The target is a DUF3365 domain-containing protein from a Saprospiraceae bacterium, and the binder is a minibinder of 63 residues.

Target sequence: MVRILPLLMFFVSLMACTNADKSPEEAPNVAVDWYAEGEQVATAAQNHLMSQVKAALQKGGPDYAIPFCHGNAGPIMDSLSQAYHCTIQRVSDRNRNPDQHPQTAAEESLMMDYVNRQIVGDTVISQAGNAVFYRPIVIGLETCLKCHGQPGTDIATSTLDKLHELYPEDRATGYQMNDVRGLWKITFREDHQ
Starting binder sequence: MKLGLSKETILELLDILDDIQFFVANSGKFAKPGVDPEEAFKKMKAVVKALRAIKKILEEDLE

Every structure and every change in binding described here is computed; none has been measured.

Trial 1 combines two mutations in the starting binder, Val35 to Thr and Arg52 to Met. Val35 sits in the loop between the helices and has no steady contact with the target. Arg52, on the second helix, lies against target Glu142 and Met177 and forms a salt bridge with Glu142. Scoring the pair suggests better binding to the target, so both mutations are carried forward into a new parent sequence. Thr35 now makes slight contact with target Val120, Met52 still rests against Glu142 without the salt bridge, and binder Pro37 gains contact with Ile119. The salt bridge at position 52 is apparently not essential, but the two mutations cannot be credited separately.

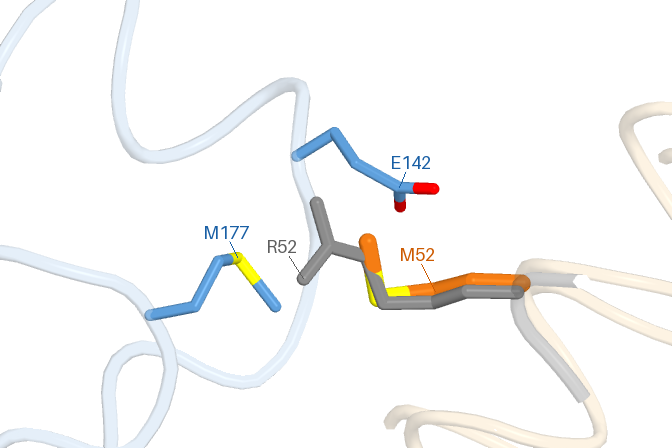
Arg52 to Met, with the old side chain in gray, the new one in orange and target residues Glu142 and Met177 in blue. Each close-up shows one of several predicted models, with close polar atoms joined by dashes; the text follows the consensus of the predictions, so the two can differ.

Trial 2 takes that parent and changes Asp18 to Trp and Ala40 to Gly. Asp18, on the first helix, touches target Leu141 and sits near Glu142, which carries the same charge. Ala40, on the second helix, contacts target Val120. The binder with both mutations is predicted to underperform the parent sequence, which stays in place. Trp18 reaches target Met50, Lys54 and Leu141 and hydrogen-bonds to Thr143, while Gly40 has no steady contact and Pro37 loses Ile119. The missing contact at position 40 may contribute, but the richer set around Trp18 does not explain the result.

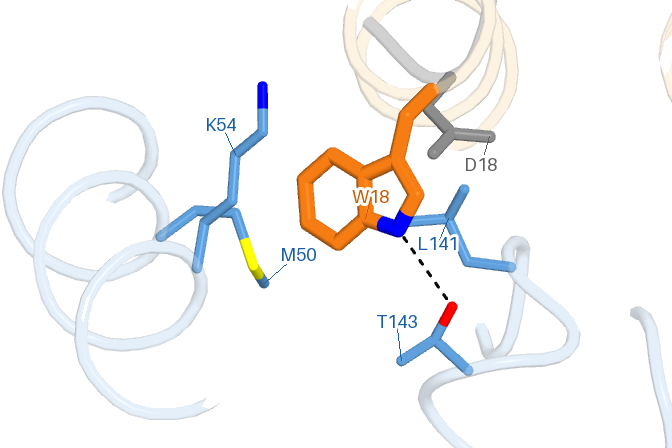
Asp18 to Trp beside target residues Met50, Lys54, Leu141 and Thr143.

Trial 3 pairs Asn26 to Lys with Met52 to Arg, the latter restoring the starting residue. Asn26, near the end of the first helix, packs against target Val138 and hydrogen-bonds to its backbone through the side chain; its own backbone hydrogen-bonds to target Gln46. Met52 lies against Glu142. The double variant looks like a much worse binder than the parent sequence, by prediction, and is dropped. The model gives no reliable placement for it, so its new contacts cannot be read. A charged lysine may be a poor replacement for neutral asparagine, though the pair leaves this unproven.

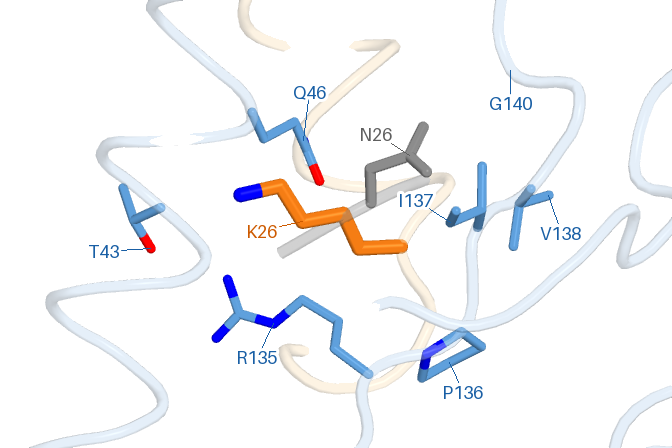
Asn26 to Lys, drawn with target residues Thr43, Gln46, Arg135, Pro136, Ile137, Val138 and Gly140.

Trial 4 changes Gly28 to Arg and Pro37 to Ser. Gly28, in the loop, makes only light contact with target Gly121, Asp122 and Arg135. Pro37, at the start of the second helix, packs against target Gln118 and Ile119. Carrying both mutations, the binder is probably much weaker than the parent sequence, which is kept. Again no trustworthy pose emerges. The bulk of arginine where glycine had been is one possible cause, but the loss of proline cannot be ruled out.

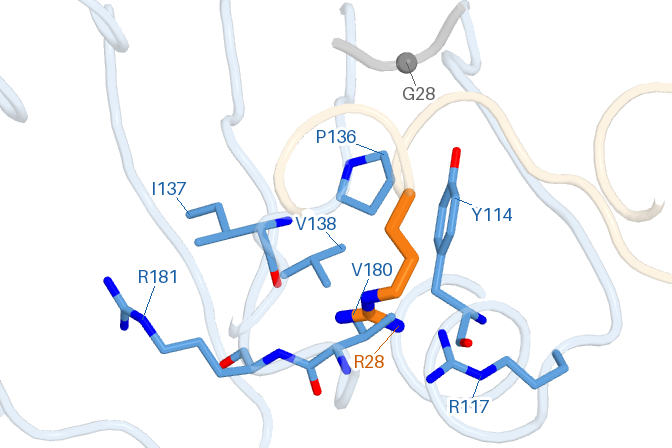
Gly28 to Arg, with the variant laid onto the parent's pose, near target residues Tyr114, Arg117, Pro136, Ile137, Val138, Val180 and Arg181.

Trial 5 makes a single mutation, Lys29 to Ile. Lys29 is a loop residue that packs against target Glu39 and forms a salt bridge with it. Scoring Lys29 to Ile suggests better binding to the target, and the mutation is carried forward into the next parent. Ile29 has no steady contact of its own. Elsewhere, Pro37 adds target Val120 to its contacts, while the backbone of binder Ser27 gives up a hydrogen bond to target Arg135. The salt bridge seems dispensable, but these contacts do not really explain the gain.

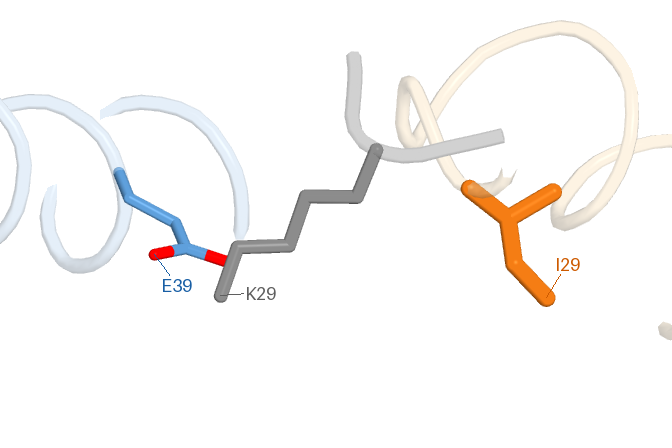
Lys29 to Ile beside target residue Glu39.

Trial 6 changes Ala25 to Leu in this new parent. Ala25 is a small residue on the first helix, set against target Val138. The binder with Leu25 is predicted to fall far short of the parent sequence, which remains. Leu25 touches both Val138 and Gly140, and binder Phe41 gains Val120. In exchange, Gln21 loses its hydrogen bond to target Glu142, and both Phe41 and Met44 lose contact with Asn178. The larger side chain probably disturbs its surroundings more than its own contact repays.

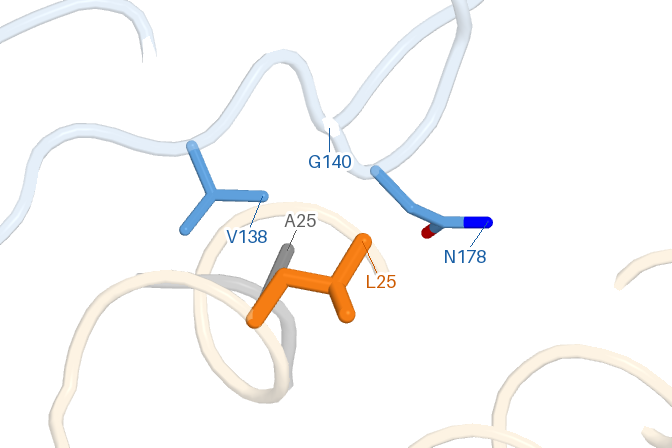
Ala25 to Leu, with target residues Val138, Gly140 and Asn178.

Trial 7 changes Phe41 to Lys. Phe41, on the second helix, packs against target Arg117 and Asn178. The Lys41 variant looks like a much worse binder than the parent sequence, as modelled, and is set aside. Lys41 still lies against Arg117 but no longer touches Asn178. Phe22 loses Leu141, Pro37 loses Gln118, and Ala25 exchanges Val138 for Gly140. Placing one positive charge beside another is the likely problem.

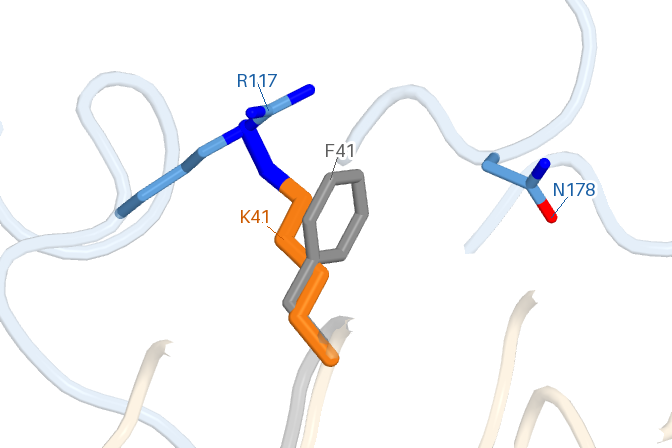
Phe41 to Lys beside target residues Arg117 and Asn178.

Trial 8 returns to position 18 with Asp18 to Ser. The aspartate still touches target Leu141 and sits near the like-charged Glu142. Carrying Ser18, the binder is probably no different from the parent sequence, which is retained. Ser18 has only a light touch on Leu141. Relief from the neighboring negative charge may offset that smaller contact.

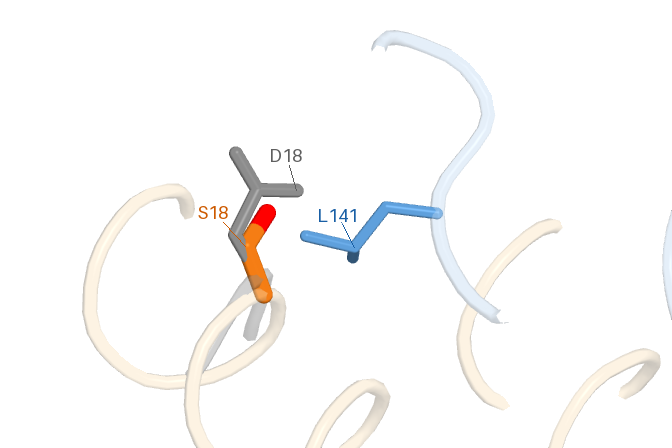
Asp18 to Ser beside target residue Leu141.

Trial 9 combines Phe22 to Tyr with Ala31 to Leu. Phe22, on the first helix, packs against target Gln46, Met50 and Leu141; Ala31, in the loop, packs against Val120. Scoring this pair suggests poorer binding to the target, and the parent sequence stands. Tyr22 keeps Met50 and Leu141 but not Gln46. Leu31 covers Val120 and Gly121, while Ala40 loses Val120. The added polar group of tyrosine may be unwelcome among these contacts, but Leu31 could equally be responsible.

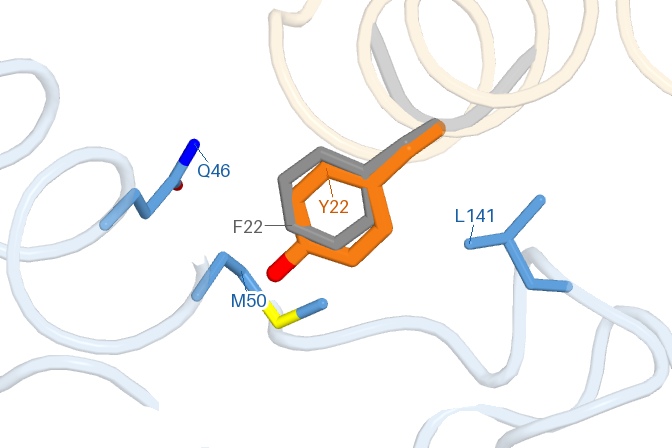
Phe22 to Tyr, with the old binder laid onto the new pose, near target residues Gln46, Met50 and Leu141.

Trial 10 changes Lys55 to Phe. Lys55, on the second helix, forms a salt bridge with target Glu142. The binder with Phe55 is predicted to do far worse than the parent sequence, which is kept. The model cannot place this variant dependably. Phenylalanine has no charge with which to answer Glu142, and that is the simplest explanation.

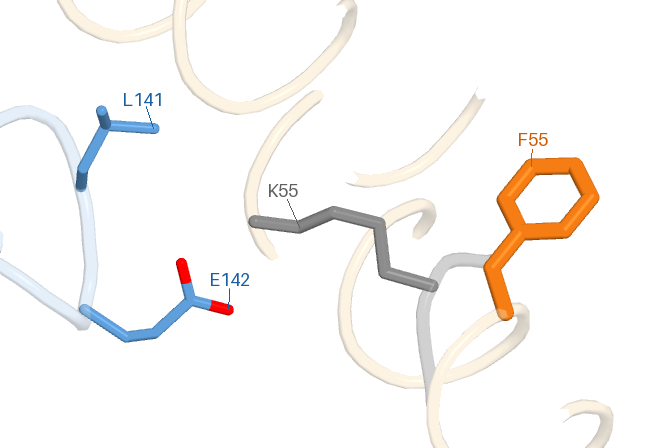
Lys55 to Phe, with the variant laid onto the parent's pose, near target residues Leu141 and Glu142.

Trial 11 joins Phe22 to Leu with Pro37 to Gln. Phe22 contacts target Gln46, Met50 and Leu141, and Pro37 contacts Gln118, Ile119 and Val120. The double variant looks like a much worse binder than the parent sequence, by prediction, and is not adopted. The binder shifts on the target: Leu22 touches Gly140 and Leu141, Gln37 holds nothing steadily, and Gln21 loses its hydrogen bonds to Gly140 and Glu142. New backbone hydrogen bonds from Gly28 to Arg117 and between Ile29 and Gly121 do not compensate. Lost nonpolar contact probably matters, but the mutations cannot be separated.

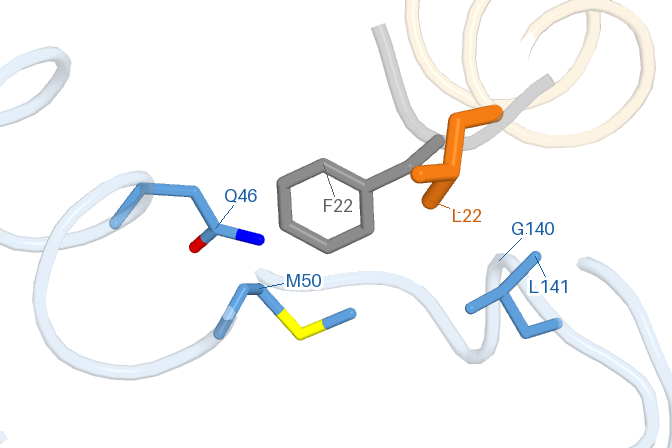
Phe22 to Leu, with target residues Gln46, Met50, Gly140 and Leu141.

Trial 12 changes Asp18 to Asn, again at the residue that touches target Leu141 near Glu142. Carrying Asn18, the binder is probably no different from the parent sequence, which stays. Asn18 keeps the contact with Leu141. Like Ser18, it suggests that a negative charge is not needed here.

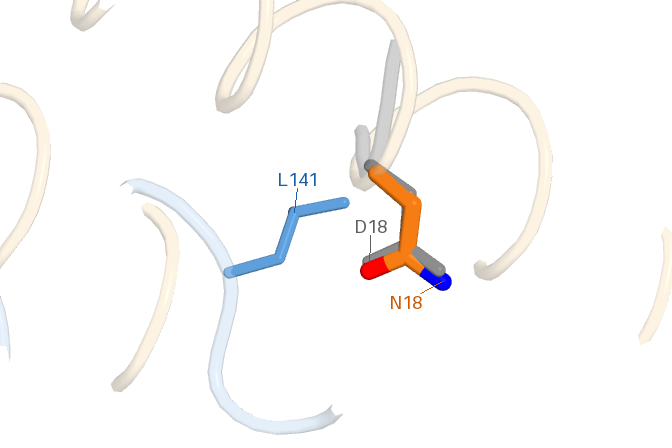
Asp18 to Asn beside target residue Leu141.

Trial 13 changes Met44 to Ser. Met44, on the second helix, packs against target Asn178. Scoring Met44 to Ser suggests unchanged binding to the target, so the parent sequence is retained. Ser44 makes no steady contact, which implies that methionine's contact with Asn178 contributes little.

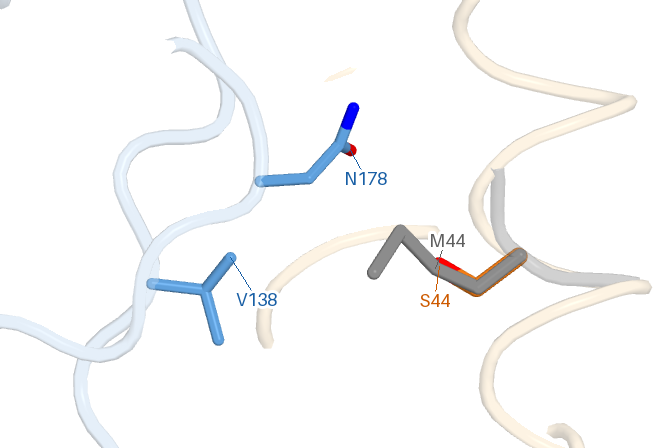
Met44 to Ser, with target residues Val138 and Asn178.

Trial 14 combines Ala31 to Tyr with Val48 to Ala. Ala31 packs against target Val120, and Val48, on the second helix, grazes Met177 and Asn178. The binder with both mutations is predicted to fall well behind the parent sequence, which remains. Tyr31 contacts Val120 and Gly121, and Ala48 keeps only a faint touch on Asn178. Tyrosine's bulk is the likelier cause, though the pairing leaves doubt.

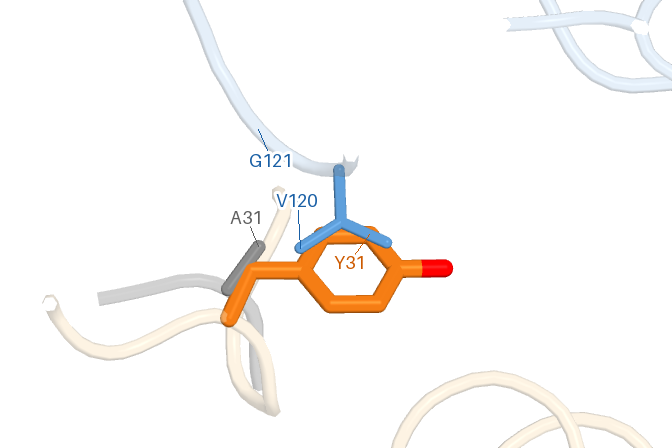
Ala31 to Tyr beside target residues Val120 and Gly121.

Trial 15 changes Lys55 to Leu, again replacing the partner of target Glu142. The Leu55 variant looks like a much worse binder than the parent sequence, as modelled, and is rejected. No dependable pose is available. Leucine and phenylalanine differ in shape but both lack the positive charge, which points to the salt bridge.

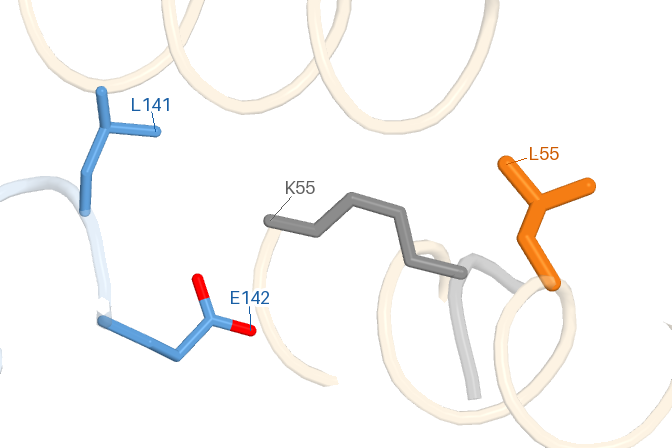
Lys55 to Leu, with the variant laid onto the parent's pose, near target residues Leu141 and Glu142.

Trial 16 changes Asn26 to Glu. Asn26 packs against target Val138 and hydrogen-bonds to its backbone. Carrying Glu26, the binder is probably much weaker than the parent sequence, which is kept. Yet Glu26 retains both interactions, adds a hydrogen bond to Gln46 and touches Ile137. The contacts therefore do not account for the drop; a cost of placing charge here is a tentative explanation.

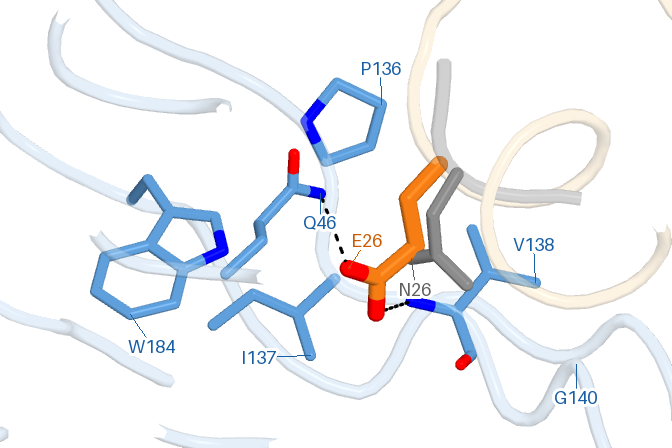
Asn26 to Glu, with target residues Gln46, Pro136, Ile137, Val138, Gly140 and Trp184.

Trial 17 pairs Gln21 to Thr with Ala31 to Tyr. Gln21, on the first helix, packs against target Leu141 and hydrogen-bonds to the backbone of Gly140 and to Glu142. Ala31 packs against Val120. Scoring this pair suggests much poorer binding to the target, and the parent sequence stands. The variant has no pose firm enough to interpret. Threonine may be too short to replace glutamine's interactions, but Tyr31 is an equally open suspect.

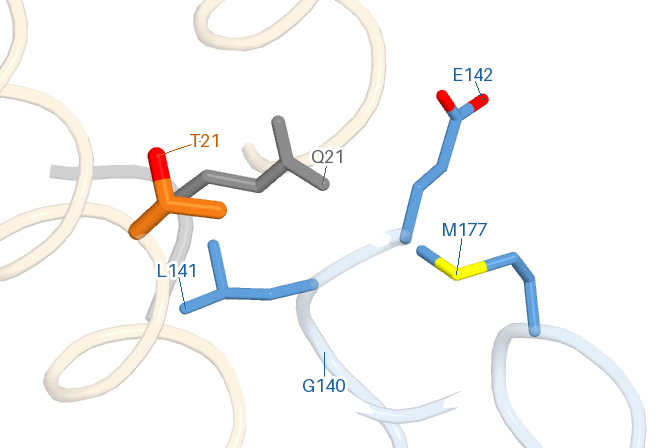
Gln21 to Thr, with target residues Gly140, Leu141, Glu142 and Met177.

Trial 18 changes Phe22 to Lys, at the residue packed against target Gln46, Met50 and Leu141. The binder with Lys22 is predicted to perform far worse than the parent sequence, which is retained. Lys22 still lies against Met50 and Leu141 but loses Gln46, and Ala25 loses Val138. A charged group is probably a poor match for this largely nonpolar contact.

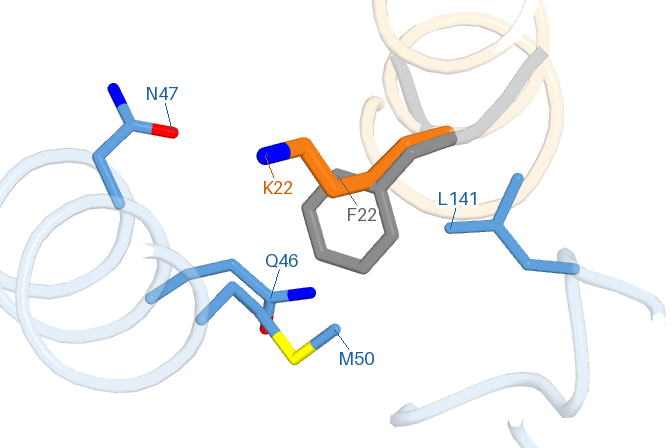
Phe22 to Lys, with target residues Gln46, Asn47, Met50 and Leu141.

The best design overall is the parent sequence set in trial 5, which differs from the start by Val35 to Thr, Arg52 to Met and Lys29 to Ile.

Best binder sequence: MKLGLSKETILELLDILDDIQFFVANSGIFAKPGTDPEEAFKKMKAVVKALMAIKKILEEDLE

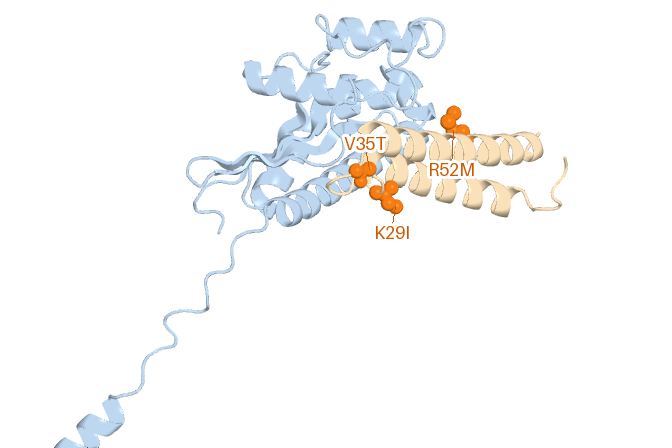
The whole complex, with the target in pale blue, the binder in pale orange and the side chains that differ from the start as orange spheres.

The predictions favor a binder that sets two helices against this site and matches each position to its surroundings. On the first helix, position 22 favors phenylalanine against target Met50 and Leu141; lysine is clearly disfavored, while the doubts about tyrosine and leucine come from paired mutations. Position 25 favors small alanine beside Val138, and position 26 favors neutral asparagine, with glutamate disfavored alone and lysine only in a pair. Gln21 is worth keeping for its links to Gly140 and Glu142, although its one replacement was not tested alone.

On the second helix, Lys55 should stay positive to pair with Glu142, and Phe41 should not become a lysine facing Arg117. Pro37 and Ala40 contact the stretch from Gln118 to Val120 and are best left alone, with the caution that they were changed only alongside other residues. The same caution applies to keeping Ala31 small.

Some positions are more forgiving. Asp18 tolerates serine or asparagine, and Met44 tolerates serine. Isoleucine is favored over lysine at position 29 despite the lost salt bridge, and methionine is acceptable at position 52 alongside Thr35. Adding contacts is not a reliable goal in itself: Leu25 and Glu26 both gain some, and both are predicted to bind much worse.